# Mutating a minibinder against a YokE-like PH domain

Target, the YokE-like PH domain-containing protein from Lacticaseibacillus pantheris: MTNSATTNADQPIAASQGYNAETPVPPAMGNSMYRDLKEGRIKEYKKAIGLPTTIDNVIYGQIQHLASALVGPIATIATNKNVLVDFEDDGVFIFGLNVACNFNGKNVWAPGAKIEMSSGMLNDSLVVEANGERIKYTVSKRLLGIPWQKENAKAALAKFS

Starting binder, 81 residues: GPTKDEIYEFLQDLGQVVVENVDPDDEDLDELENSDDDEDDDETAEQKLERMVKKMKKFAKKKGNYKLLRIIERKVSRFLS

The site was made mostly of target loops. One patch included M33, Y34, V99 and A100, with Y60 and N82 on nearby strands. Another ran from S140 to P147, where charged K141 and R142 preceded hydrophobic L143 and L144. All structures and binding outcomes here came from computation, and none was measured. Each variant was built on the best design so far, called the baseline, and compared with it.

## 1. Position 48

The mutation was K to Q at position 48, in the binder's third helix, where the lysine had rested against target M33. The variant came out ahead in the prediction and became the baseline. Q48 kept that packing and added a hydrogen bond to the backbone of M33. A neutral amide probably suited a spot offering both a greasy side chain and an exposed peptide group.

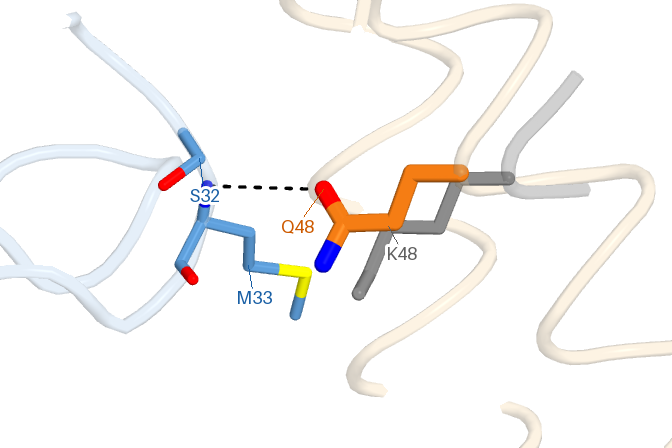
K to Q at position 48 near target S32 and M33, with the old side chain gray, the new one orange and target residues blue. Each close-up shows one of several predicted models, with close polar atoms joined by dashes; some don't hold up in repeat predictions, and the text doesn't count them.

## 2. Position 26

D to V at position 26 changed a binder loop residue that had only grazed target R142. This was predicted to weaken binding greatly. V26 found no lasting partner, and binder E20 and P24 lost contacts with target N123 and K141, respectively. Direct contacts hardly explained so large a drop; perhaps the branched valine disturbed the loop's shape.

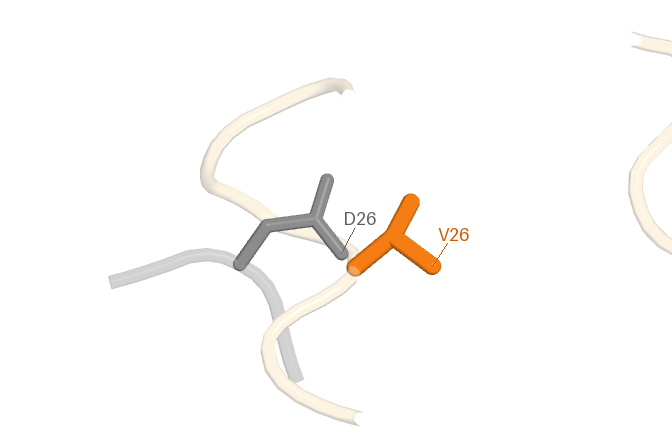
D to V at position 26, with no target residue close enough to draw.

## 3. Positions 12, 18 and 24

This variant combined Q to E at position 12, V to A at position 18 and P to T at position 24. Q12 had touched target M33 and Y34 and hydrogen-bonded to Y34 and Y60. V18 had met target L144, while P24 had packed on K141 and bonded to R142 through the backbone.

The trio came out far behind in the prediction. E12 bonded to target Y60 and Q62 but left Y34, A18 scarcely reached L144, and T24 kept only the backbone bond. Lost packing was a plausible cause, though no single mutation could be blamed.

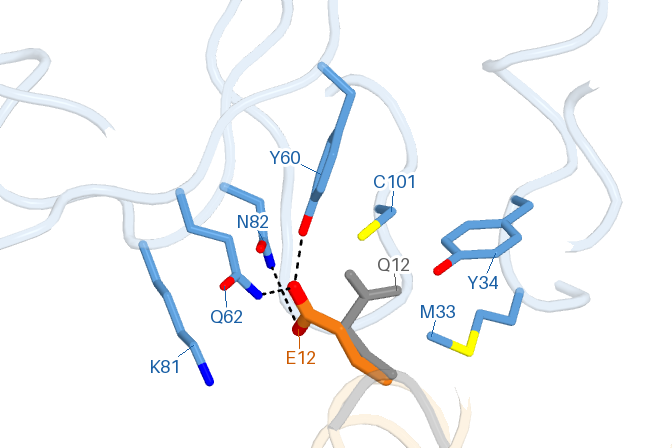
Q to E at position 12, with target residues including M33, Y34, Y60 and Q62.

## 4. Position 12

Q to W at position 12 put a large ring where the first helix had met target M33, Y34 and Y60. Predicted binding was essentially unchanged, so the baseline stayed. W12 packed against target Y34, L37, Y60, C101 and L143, still hydrogen-bonding to Y60. Losses elsewhere, including binder Q48's bond to the target backbone, may have offset the extra packing.

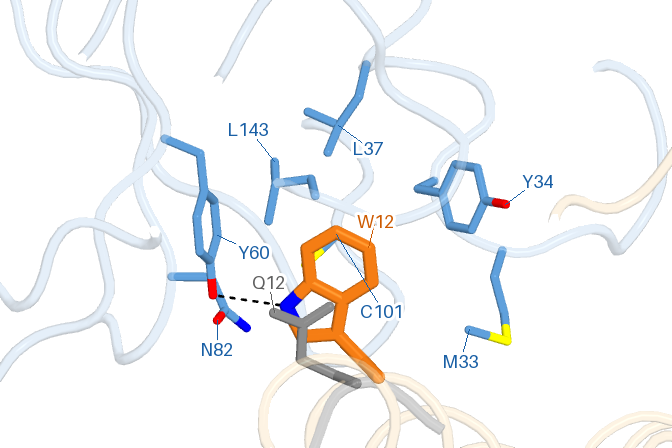
Q to W at position 12 among target M33, Y34, L37, Y60, C101 and L143.

## 5. Positions 33, 37 and 71

The mutations were E to V at position 33, D to E at position 37 and I to K at position 71. Binder E33, in the second helix, had formed a salt bridge with target R142 and touched L144 and G145. The other two had no regular target contact.

The combination was expected to help, and all three were carried forward. V33 gave up the salt bridge, packed on target L144 and P147, and made a backbone-to-backbone hydrogen bond with G145. E37 and K71 stayed off the target. A compact hydrophobe fitting this nonpolar stretch was the likeliest explanation, though it was not tested alone.

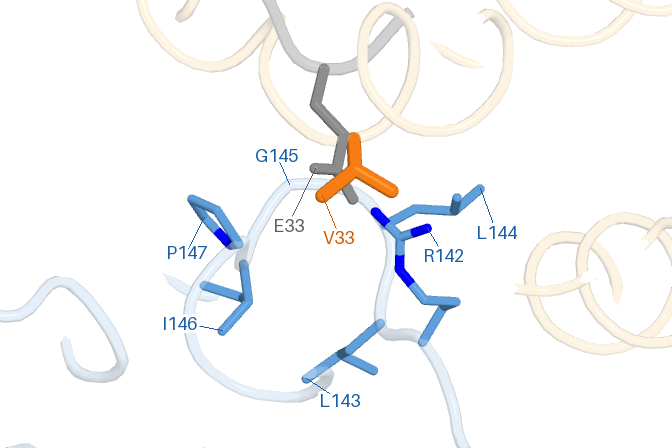
E to V at position 33 beside target R142 through P147.

## 6. Position 12

In the new baseline, binder Q12 touched target M33 and hydrogen-bonded to Y60, Q62 and N82. With Q to K at position 12, the prediction came out about level, and the baseline was retained. K12 lay against target M33 and C101 and bonded to the backbone of V99. Apparently this position could swap one set of partners for another.

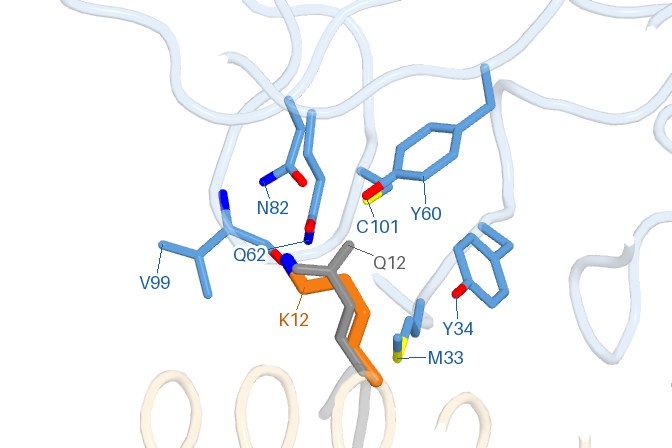
Q to K at position 12, with target residues including M33, Y60, V99 and C101.

## 7. Position 58

K to E at position 58 reversed a charge in the third helix, at a residue with no steady target partner. It was expected neither to help nor to hurt and was not kept. E58 also stayed clear of the target, which probably explained the indifference.

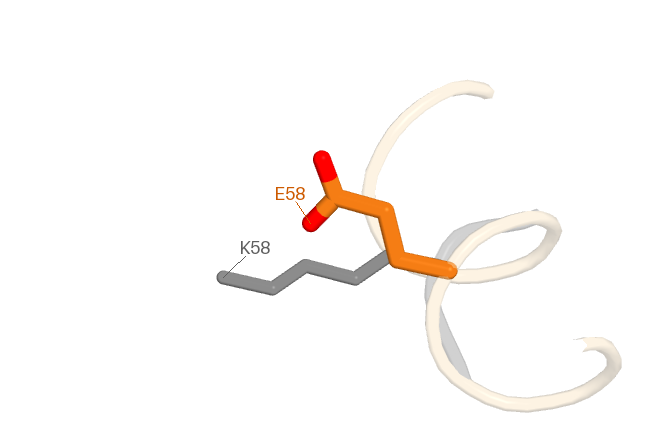
K to E at position 58, with no target residue near enough to show.

## 8. Position 33

V to F at position 33 enlarged the binder residue that had packed on target L144 and P147 and bonded to the G145 backbone. The mutation was predicted to weaken binding. F33 retained only L144, and binder E20 lost its hold on target L122 and N123. The ring may have been too bulky to preserve valine's close fit.

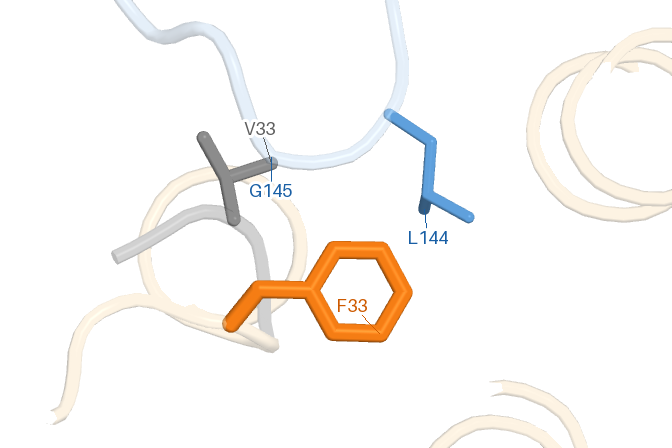
V to F at position 33 near target L144 and G145, with the old binder overlaid on the new pose.

## 9. Positions 16, 25 and 48

Next came Q to K at position 16, D to T at position 25 and Q to D at position 48. Q16 had hydrogen-bonded to target S140, D25 had formed salt bridges with K150 and K154, and Q48 had engaged M33. The variant fell far behind in the prediction. No reliable bound arrangement emerged, so new contacts could not be read. Disturbing three polar contact points together may have been too much.

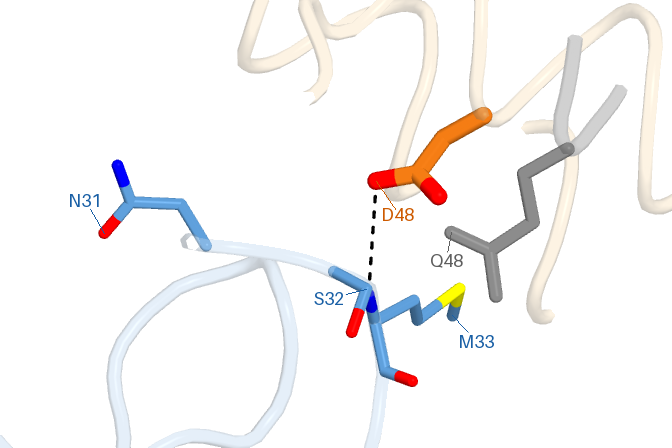
Q to D at position 48 near target N31, S32 and M33.

## 10. Positions 20 and 29

E to F at position 20 was paired with L to A at position 29. Binder E20 had touched target L122 and hydrogen-bonded to N123, while binder L29 had leaned on R142. The pair was expected to hurt badly. F20 packed on both former partners without the hydrogen bond, and A29 hardly reached R142. Either loss could have contributed.

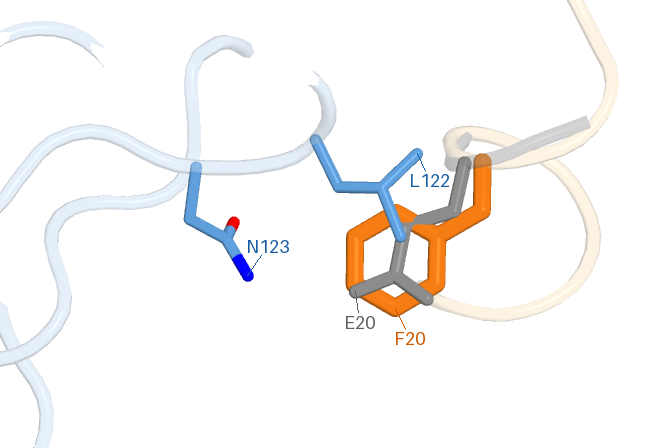
E to F at position 20 beside target L122 and N123.

## 11. Positions 15 and 19

The first helix received G to A at position 15 and V to F at position 19. G15 had just brushed target L144, and V19 had packed on R142 and L144. Together they were predicted to weaken binding sharply. A15 now pressed on target L144, and F19 spanned R142, L143 and L144, but binder Q12, E20 and D25 each lost a polar interaction. Enlarging both residues may have crowded the target loop.

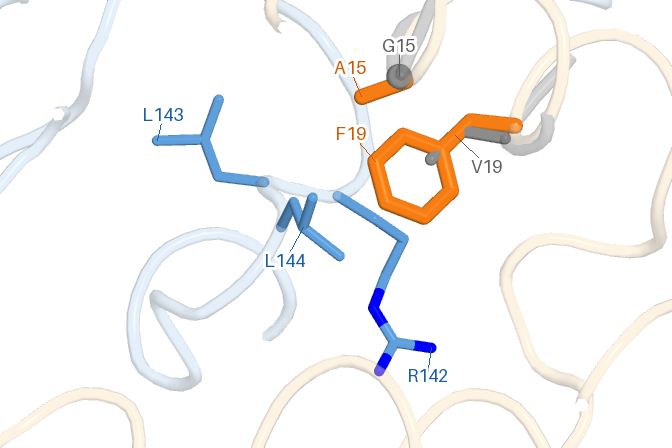
G to A at position 15 and V to F at position 19 against target R142, L143 and L144.

## 12. Position 39

E to L at position 39 replaced a binder loop residue that had formed a salt bridge with target K38. This variant came out behind in the prediction. L39 still touched the lysine, but nonpolar packing apparently made a poor substitute for charge pairing.

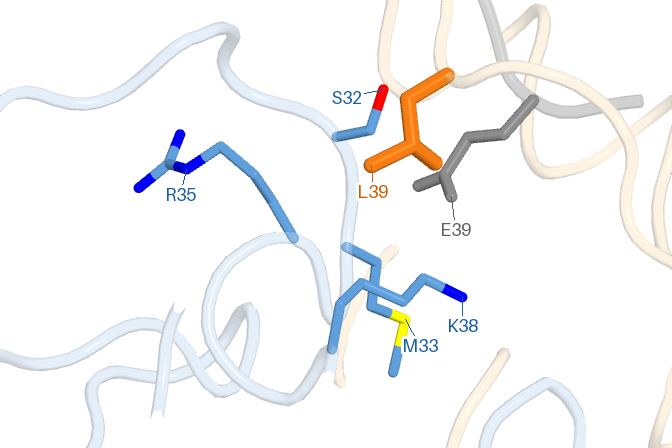
E to L at position 39 near target S32, M33, R35 and K38.

## 13. Positions 20, 24 and 33

This variant carried E to S at position 20, P to A at position 24 and V to L at position 33. E20 had engaged target L122 and N123, P24 had met K141 and R142, and V33 had contacted L144, G145 and P147.

The set was expected to hurt. S20 barely reached target L122, and A24 kept only its backbone bond to R142. L33 touched L144 and G145 but lost P147 and the backbone bond. Each position gave something up, so the cost may have been shared.

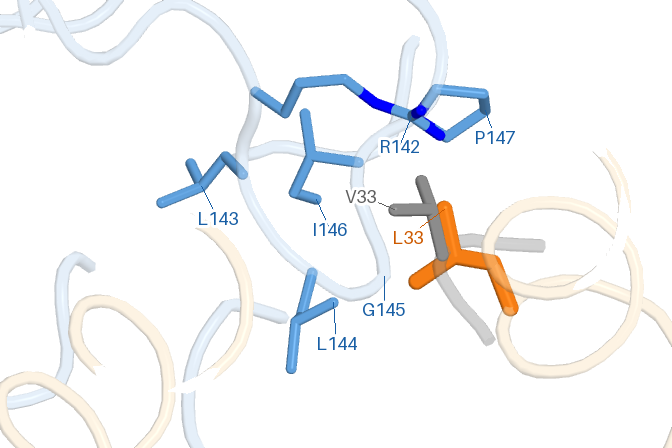
V to L at position 33 beside target R142 through P147.

## 14. Positions 8 and 33

Y to Q at position 8 accompanied V to F at position 33. Binder Y8 had covered target M33, V99 and A100 and bonded to the N31 backbone; V33 had sat against L144, G145 and P147. The prediction put the pair behind the baseline.

Q8 kept the hydrogen bond but none of the packing. This time F33 touched target R142, L143 and L144, with backbone bonds to G145 and I146, though it again missed P147. Since F33 alone had already fallen behind, the cost of losing the tyrosine remained uncertain.

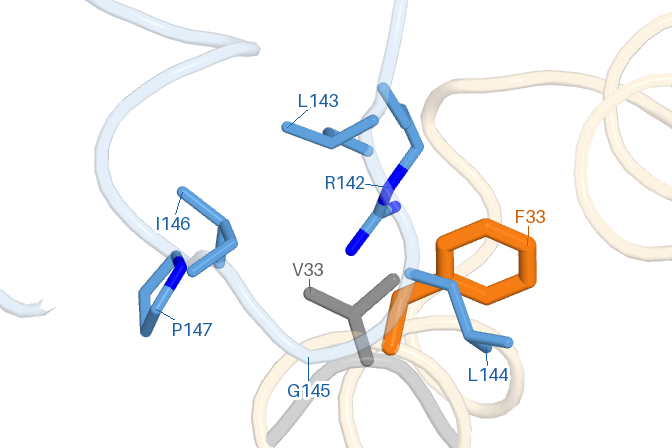
V to F at position 33, with target R142 through P147.

## 15. Positions 5 and 32

Here the mutations were D to E at position 5 and L to Y at position 32, whose original residues had packed on target V99 and L144, respectively. They were predicted to weaken binding. E5 still touched V99, whereas Y32 had no stable contact. Losing the leucine pairing looked the likelier cause, although the two were not separated.

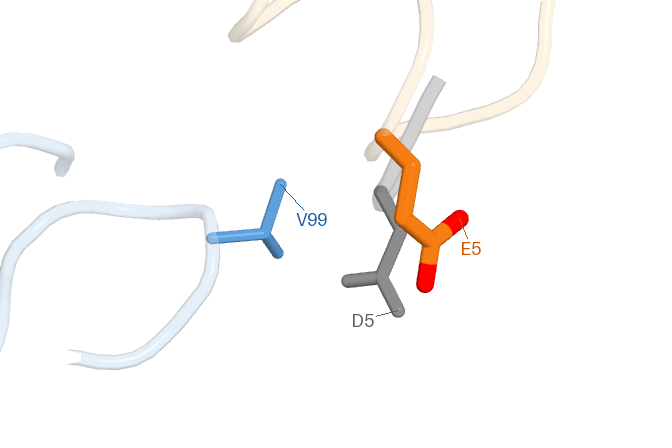
D to E at position 5 beside target V99.

## 16. Positions 19, 29 and 41

V to F at position 19 came with L to S at position 29 and D to Y at position 41. V19 had packed on target R142 and L144, binder L29 had met R142, and D41 had skimmed target M29, G30 and N31. The prediction was roughly a tie, leaving the baseline in place.

F19 covered target R142 through L144 and gained a backbone bond to R142. S29 hydrogen-bonded to that arginine, and Y41 packed on target R35. F19 therefore seemed tolerable in some settings, suggesting that variant 11 had suffered from A15 or from the combination.

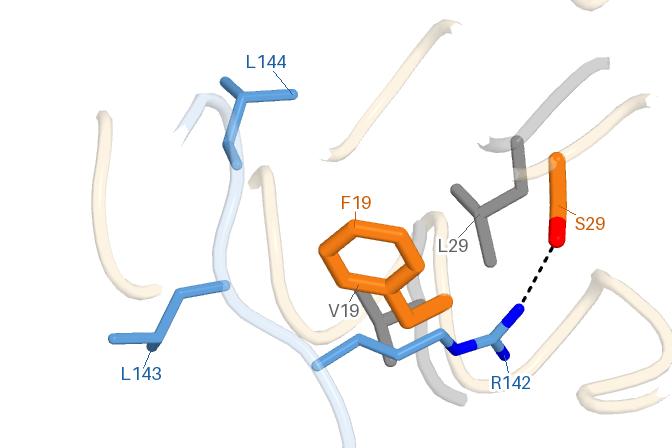
V to F at position 19 and L to S at position 29 near target R142, L143 and L144.

## 17. Position 19

V to E at position 19 introduced a charge where valine had packed on target R142 and L144. It was expected to hurt severely. E19 touched R142 and bonded to its backbone, but formed no salt bridge and lost L144. Binder Q16 and E20 also lost hydrogen bonds. The spot probably needed a nonpolar side chain, despite the nearby arginine.

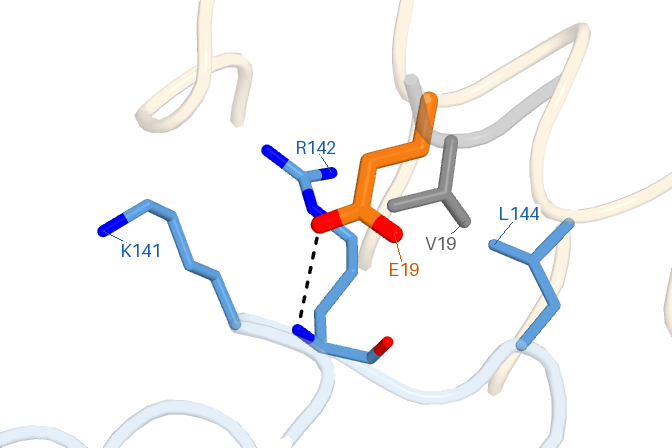
V to E at position 19 near target K141, R142 and L144.

## 18. Positions 4 and 36

K to A at position 4 was combined with D to M at position 36. K4 had only brushed target N31, and D36, in the second helix, had formed a salt bridge with target K38. The pair was predicted to strengthen binding, and both mutations were kept.

A4 had no steady contact, while M36 packed on target L144. Target K38 still had partners, including a new hydrogen bond to the backbone of binder D38. Extra hydrophobic cover for L144 was the probable benefit, though a contribution from A4 could not be excluded.

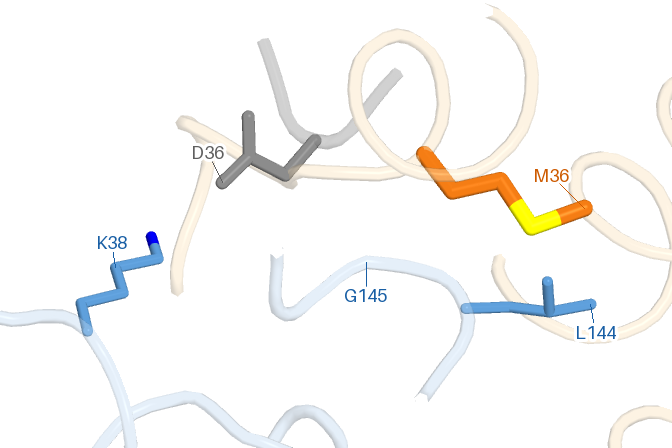
D to M at position 36 near target K38, L144 and G145.

## The resulting design

Variant 18 was the best overall: GPTADEIYEFLQDLGQVVVENVDPDDEDLDELVNSMEDEDDDETAEQQLERMVKKMKKFAKKKGNYKLLRKIERKVSRFLS

It carried A4, V33, M36, E37, Q48 and K71 as mutations. It came out far ahead of the start in the prediction, with a confidently modelled interface.

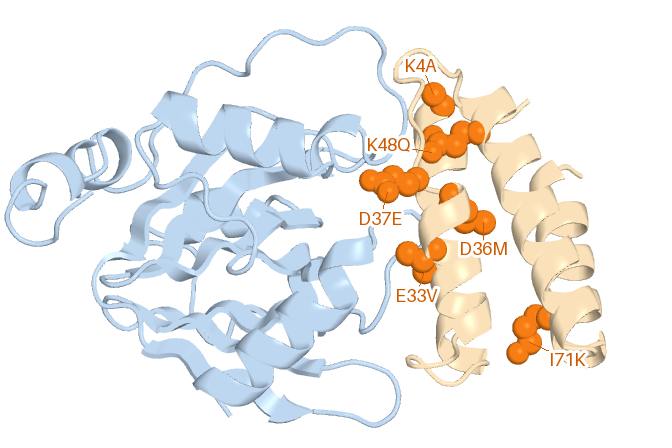
The final complex, with the target pale blue, the binder pale orange and the mutated side chains as orange spheres.

## What this target wanted from a binder

The predictions favored hydrophobic cover for target L144, supplied by binder V19, L32, V33, M36 and M56. Compact valine fared best at position 33, reaching target P147 and bonding to the G145 backbone. Around target M33, the model placed binder Y8, L11, Q12 and M52, and preferred glutamine at position 48, where it both packed and hydrogen-bonded. Position 12 accepted tryptophan or lysine without predicted gain.

The favored designs also kept polar partners around these patches: binder Q16 and E20 for target S140 and N123, binder D25 and D30 for K154 and R142, and acidic loop residues for target K38. Binder P24 sat against target K141 and R142.

The clearest things to avoid, by these predictions, were glutamate at position 19, valine at 26, phenylalanine at 33 and leucine at 39. Shrinking P24, replacing E20 or enlarging positions 15 and 19 together also looked risky, although that evidence came only from combined mutations.